Researcher: The target is a bacteriocin immunity protein from Bacilli: MRKLNWFSGGTERSDQAETIIHDLLNQLPSELRTAPLQKVLTSYLKELERKDTSVPLILSRMNLDIAKTIRNNKINLTEFQSQKLKELTNLSSIRYGY

The starting antibody Fv, numbered sequentially along its heavy chain (HC) and light chain (LC), is: VH: QVQLQESGPGLVKPSETLSLTCTVSGFSVSSYYLHWVRQAPGKGLEWLGVITNSGSTYYNTPFTSRLTISVDTSKNQFSLKLSSVTAADTAVYYCARMGAGGLSHWGQGTLVTVSS VL: EIVLTQSPDFQSVTPKEKVTITCRASQSIGLSLHWYQQKPDQSPKLLIKHAFVQMSGIPSRFSGSGSGTDFTLTINSLEAEDAATYYCQQTYSSPSTFGQGTKLEIK

Modelled complex:
Amino acid sequence: MRKLNWFSGGTERSDQAETIIHDLLNQLPSELRTAPLQKVLTSYLKELERKDTSVPLILSRMNLDIAKTIRNNKINLTEFQSQKLKELTNLSSIRYGY
Amino acid sequence: QVQLQESGPGLVKPSETLSLTCTVSGFSVSSYYLHWVRQAPGKGLEWLGVITNSGSTYYNTPFTSRLTISVDTSKNQFSLKLSSVTAADTAVYYCARMGAGGLSHWGQGTLVTVSS
Amino acid sequence: EIVLTQSPDFQSVTPKEKVTITCRASQSIGLSLHWYQQKPDQSPKLLIKHAFVQMSGIPSRFSGSGSGTDFTLTINSLEAEDAATYYCQQTYSSPSTFGQGTKLEIK
């Protein structure tokens, strides 16, 4: 993954989440096992851009869907993917509206 | 609301330094990647460079010896200096903010003419 | 440096028709491809980021697709106000680069 910090711009939580999701999508191959995770990530990237609901609520739903998708499809994460998901999870823990 | 506005002299003599300032509002210059892009009359867009939110700069290859991008956080501005200009540097100059992908917010652009 | 080549350079189009503009990268850039619209005497306007993500406020007739080296901007039913020059941009690596532009005019 080249120039990840090059793509990042802004301190707003939605911008940071979109950047992390984009980095994940660039690292996920189009394979049968990972395709469901690609679909989940793509869907949430679009939702974050629409700004239809509060960002903390979107991130909370997304983290649950990601975890469920990884478990249900027995996806083996690379070290890079695990680190990016950790960053995404940490971002959503900064104030939940739950 | 997010706004960017270019300012500076519209006429610069050959061999001198082109100096422009982008004044921003609605966000802090220290929080976003900030770009300069130019467009010669009737031509396409040319990326000049970026300053990151950590202060690192990256310049397009032809400009590495002539271009300086800097930020002034106290004035919420960032600026461009292009030295040793020629007529080939005549263009509309844009400042722009990078969001989560792409240049989501642009200034209105300012024409700089390099002429004796 | 990553070169982006757009096709066509110029196209004259009838309203209501589907328009396809392509952008080809000289090497893989993943999804780091963005599309801009520029009308005469205006600043560029970001339409699509990350190859396929439509920006808020952009009409639904604009869509983007592709990954890696081949990317497409589609206007499903052209409107008169879509007459403009369109640019692709990559932000995969420095230096960032733009395609040469595609000018659309209305017949």

Modeller: All structures and binding outcomes here are predictions about the interface, untested by experiment.

Researcher: What does LC L31S, in CDR-L1, do?

Modeller: It ranks lower than the starting design, our reference. Leucine rests against target L25, and its backbone hydrogen-bonds to target N26. The serine variant has no reliable pose, but a small polar side chain would plausibly leave L25 less covered.

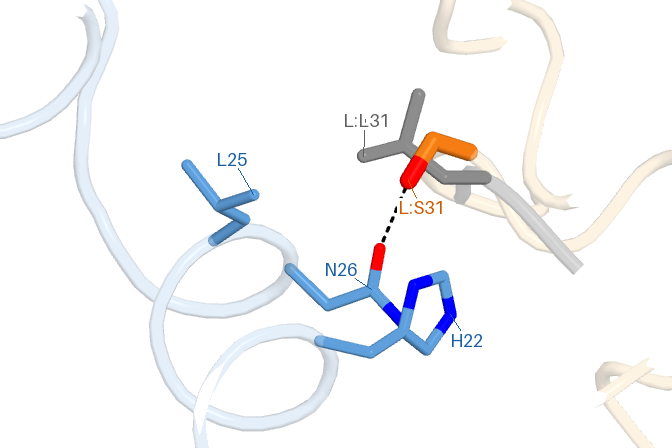
LC L31S is shown with target H22, L25 and N26, with the old side chain gray, the new one orange and target residues blue. In every panel, a dashed line is a polar contact in that particular model; the description keeps to bonds found in a majority of the models.

Researcher: And HC S31L, in CDR-H1?

Modeller: This variant is predicted to bind worse. Serine sits against target T11. With leucine the placement is uncertain, so the contacts don't reveal why.

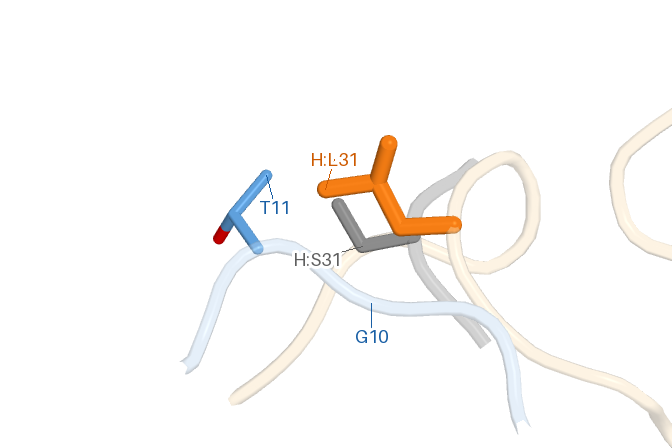
HC S31L is shown with target G10 and T11.

Researcher: How does LC T91D, in CDR-L3, fare?

Modeller: It is computed to be unfavorable. Threonine contacts target W6, while the aspartate variant cannot be placed with confidence. One possible cost is stripping water from a charged group next to an aromatic ring.

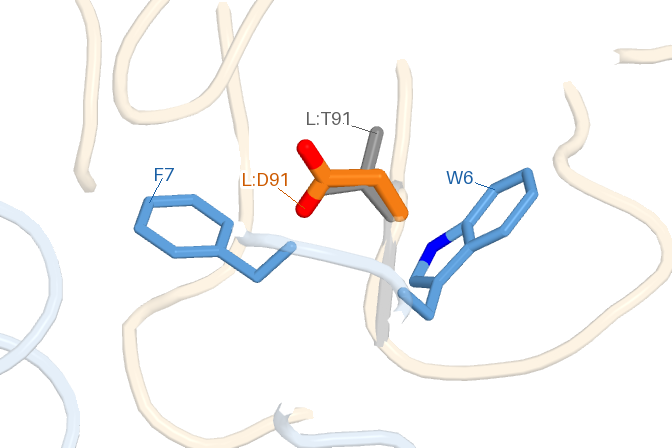
LC T91D, laid onto the earlier design's pose, is shown with target W6 and F7.

Researcher: What about LC F52W, in CDR-L2?

Modeller: That is expected to hurt. Phenylalanine lies against T42 and K46 on a target helix. Tryptophan may be too bulky there, though without a dependable pose that is only an inference.

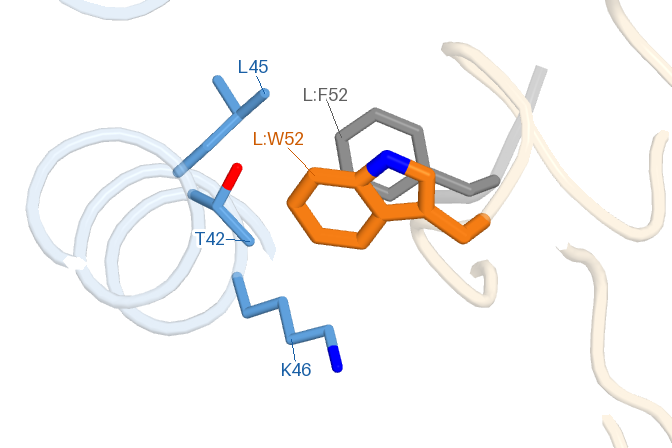
LC F52W is shown with target T42, L45 and K46.

Researcher: What happens with HC G101R, in CDR-H3?

Modeller: It ranks higher and becomes the reference. Glycine only grazes target F7. Arginine reaches target W6 and H22, hydrogen-bonds to H22 and forms a salt bridge with target D23. Its length and positive tip seem well suited to this polar, acidic stretch of helix. Elsewhere, HC Y58 gains contact with target R2, and LC H50 gives up its own hydrogen bond to H22.

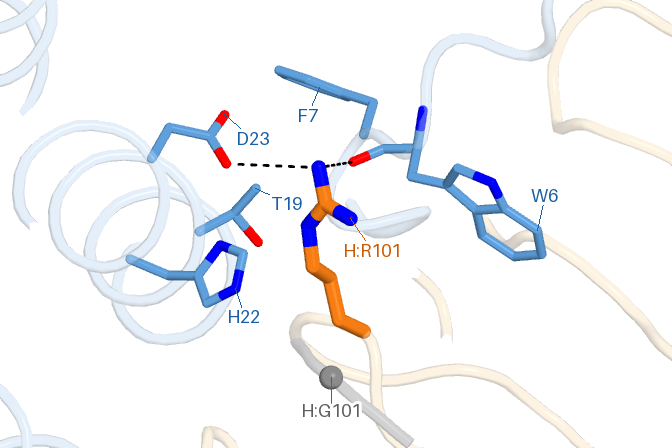
HC G101R is shown with target W6, F7, T19, H22 and D23.

Researcher: How does HC M98I, in the same loop, compare?

Modeller: It ranks far worse. Methionine nestles against target W6, and the isoleucine variant has no trustworthy pose. Both residues are hydrophobic, so shape is the likelier issue: flexible, unbranched methionine can bend around a ring, whereas isoleucine branches close to the backbone.

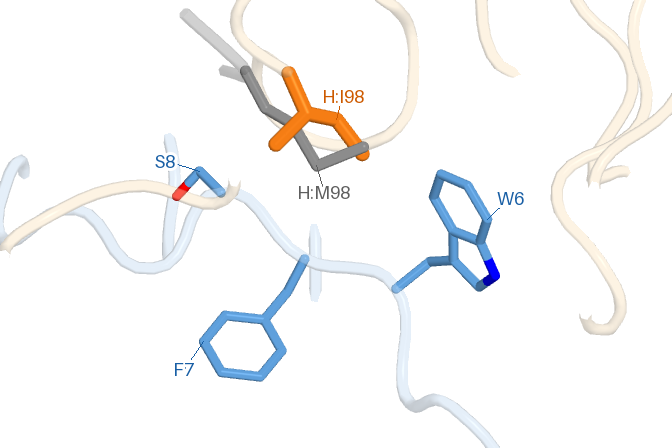
HC M98I is shown with target W6, F7 and S8.

Researcher: And LC Y92K, in CDR-L3?

Modeller: It is predicted to bind worse. Tyrosine only brushes target W6, and lysine finds no consistent partner on the target. So small a contact change doesn't explain the result.

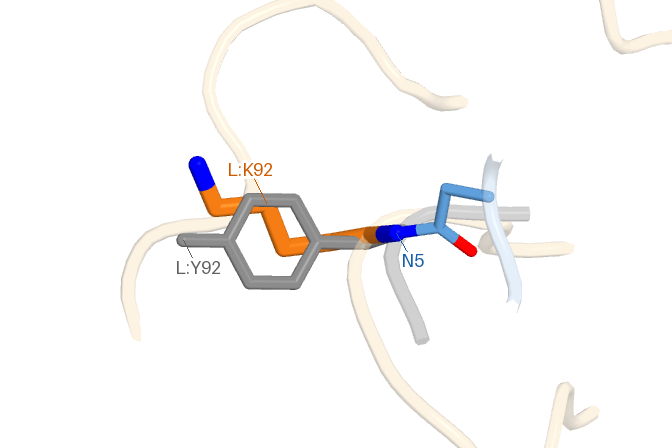
LC Y92K is shown with target N5.

Researcher: What is the effect of LC S32Y, in CDR-L1?

Modeller: It is computed to be strongly unfavorable. Serine hydrogen-bonds to target H22 and N26. Tyrosine loses both bonds, instead bonding to target D23 and leaning on N26. HC A100 also loses contact with target E18, and LC H50 with target L45. The large ring probably shifts the fit against the helices, costing more than its new hydrogen bond returns.

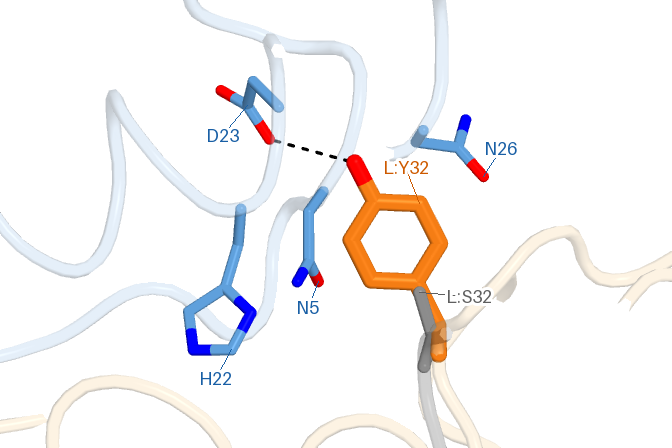
LC S32Y is shown with target N5, H22, D23 and N26.

Researcher: What does HC G99S, in CDR-H3, do?

Modeller: It is expected to help, and it joins HC G101R in the reference. Glycine makes only marginal contact with target S8 and D15. Serine hydrogen-bonds to D15, and a hydroxyl is a natural donor for a carboxylate. That apparently outweighs two losses at target E49: packing from LC K49 and a backbone hydrogen bond from LC S56.

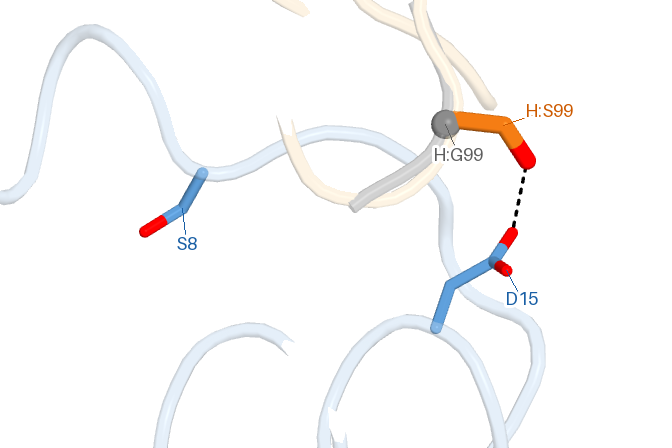
HC G99S is shown with target S8 and D15.

Researcher: How about LC H50E, in CDR-L2?

Modeller: It ranks far lower. Histidine fits against target H22 and L45, while the glutamate variant's pose is unresolved. Losing that ring's fit is a plausible cause, and a negative charge near target E18 could add repulsion.

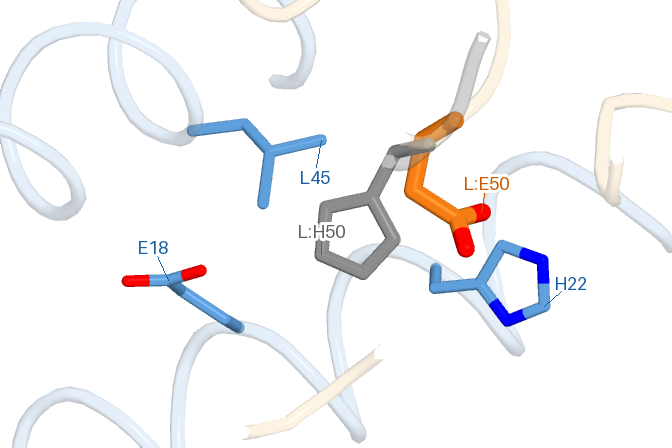
LC H50E is shown with target E18, H22 and L45.

Researcher: And LC H50Y at that position?

Modeller: It is predicted to bind much worse. Tyrosine retains the contacts with target H22 and L45, and LC S56 regains its backbone bond to target E49. However, HC Y33 loses contact with target W6, and HC A100 with target D15 and E18. The larger ring may disturb how the heavy chain sits. Together, the two substitutions suggest that this site prefers histidine's particular size and polarity.

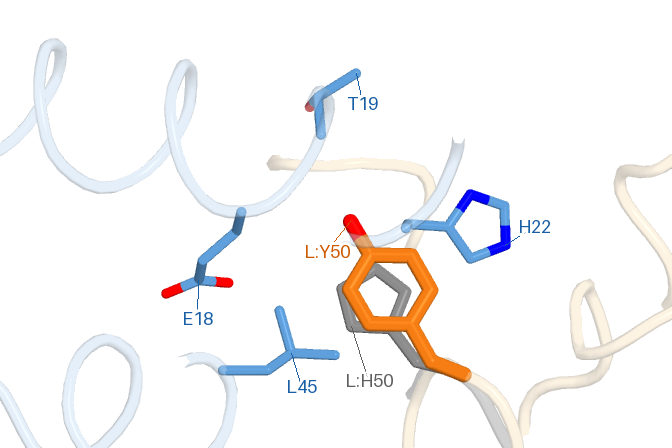
LC H50Y is shown with target E18, T19, H22 and L45.

Researcher: What does HC S31L do in the current reference?

Modeller: It ranks about the same, so serine stays. Serine here has only faint contact with target G10 and T11. Leucine lies against T11 and forms a backbone-to-backbone hydrogen bond with G10, while HC Y32 picks up target G9. The added contacts bring no clear advantage. Since this mutation ranks lower in the starting design, its effect seems to depend on the surrounding sequence.

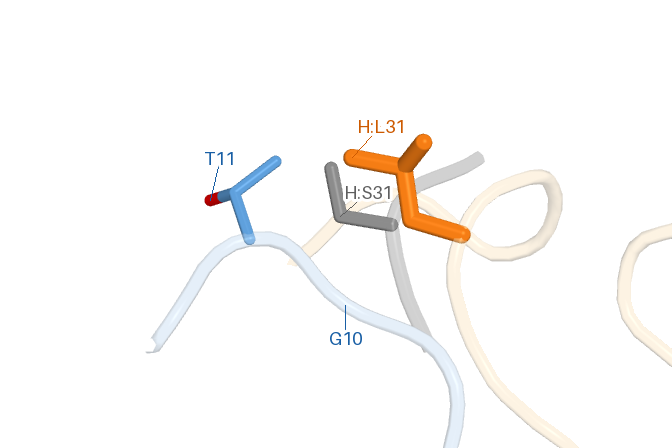
HC S31L is shown with target G10 and T11.

Researcher: How does HC Y58N, in CDR-H2, fare?

Modeller: It ranks better and is carried into the reference. Tyrosine has no persistent target contact at this point, whereas asparagine meets target W6. HC T52 also gains contact with W6, and HC H35 and W47 with target F7. In exchange, HC Y33 loses target G9 and LC F52 loses target L45. The smaller side chain may give the target's two aromatic rings room to settle against the heavy chain.

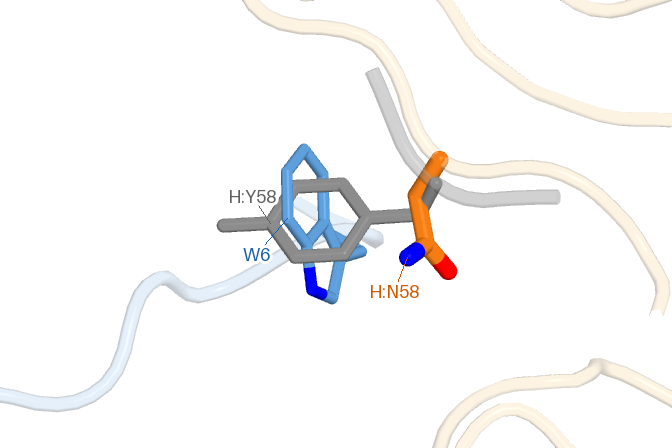
HC Y58N is shown with target W6.

Researcher: What about HC S99N, in CDR-H3?

Modeller: It is computed to be roughly neutral, and the reference keeps serine. Both residues hydrogen-bond to target D15, and asparagine adds some packing against it. The shared bond may be what matters, with either small polar side chain able to supply it.

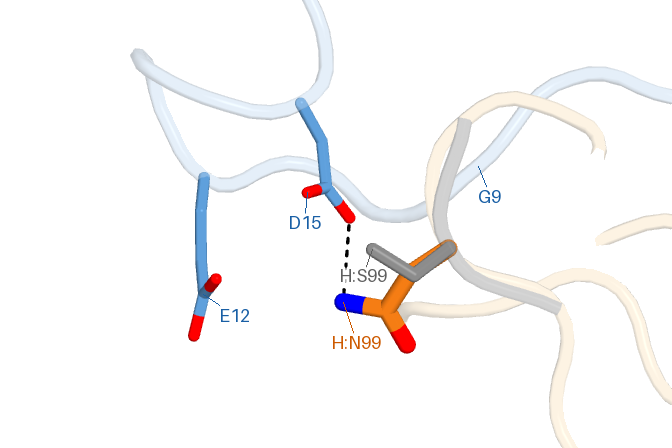
HC S99N is shown with target G9, E12 and D15.

Researcher: And HC R101S, in that loop?

Modeller: It is expected to hurt, so arginine stays. In the reference, arginine hydrogen-bonds to target N5 and H22, lies against target F7 and H22, and forms the salt bridge with target D23. Its backbone also bonds to that of F7. Serine offers only a hydrogen bond to the F7 backbone. HC A100 also loses target D15, and LC V53 loses target K46. Like glycine, serine presumably lacks the reach and charge to engage the target's loop and helix together.

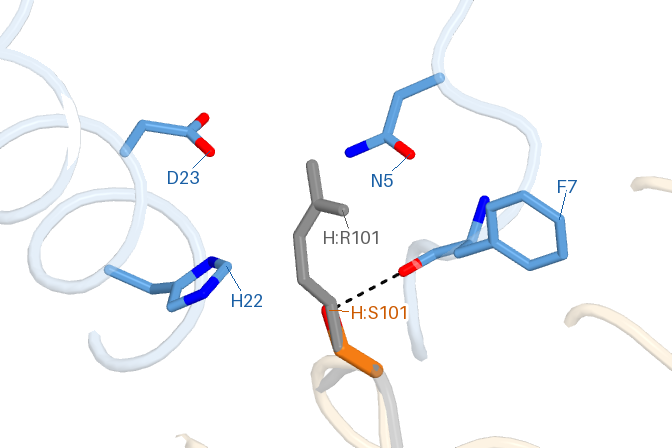
HC R101S is shown with target N5, F7, H22 and D23.

Researcher: Which design ranks highest overall?

Modeller: The one carrying HC Y58N, G99S and G101R, with the light chain unchanged. It is predicted to bind far better than the start, and its interface is modelled with confidence. Its sequence is: VH: QVQLQESGPGLVKPSETLSLTCTVSGFSVSSYYLHWVRQAPGKGLEWLGVITNSGSTNYNTPFTSRLTISVDTSKNQFSLKLSSVTAADTAVYYCARMSARGLSHWGQGTLVTVSS VL: EIVLTQSPDFQSVTPKEKVTITCRASQSIGLSLHWYQQKPDQSPKLLIKHAFVQMSGIPSRFSGSGSGTDFTLTINSLEAEDAATYYCQQTYSSPSTFGQGTKLEIK

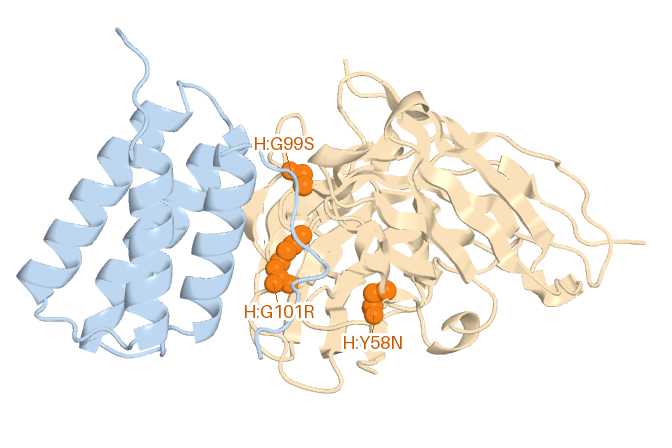
The whole final complex is shown with the target pale blue, the binder pale orange and the side chains that differ from the start as orange spheres.

Researcher: What does this target want from a binder?

Modeller: The predictions favor a close fit around W6 and F7 in the target's loop. HC Y33 touches both rings. HC V50, T52, S56 and the compact N58 meet W6, while HC H35, W47 and the flexible M98 join LC T91, S94 and S96 around F7.

Along the target's helices, they favor a long, positive side chain at HC 101 for H22 and D23, a small hydrogen-bond donor at HC 99 for D15, and serine at LC 32 for H22 and N26. LC K49 pairs with target E18 and E49, LC L31 covers target L25, and LC H50, F52 and V53 together cover target T42, L45 and K46.

They argue against extra bulk at LC 32, 50 and 52, acidic residues at LC 50 and 91, lysine at LC 92, branched isoleucine at HC 98, and shortening LC L31 or HC R101 to serine.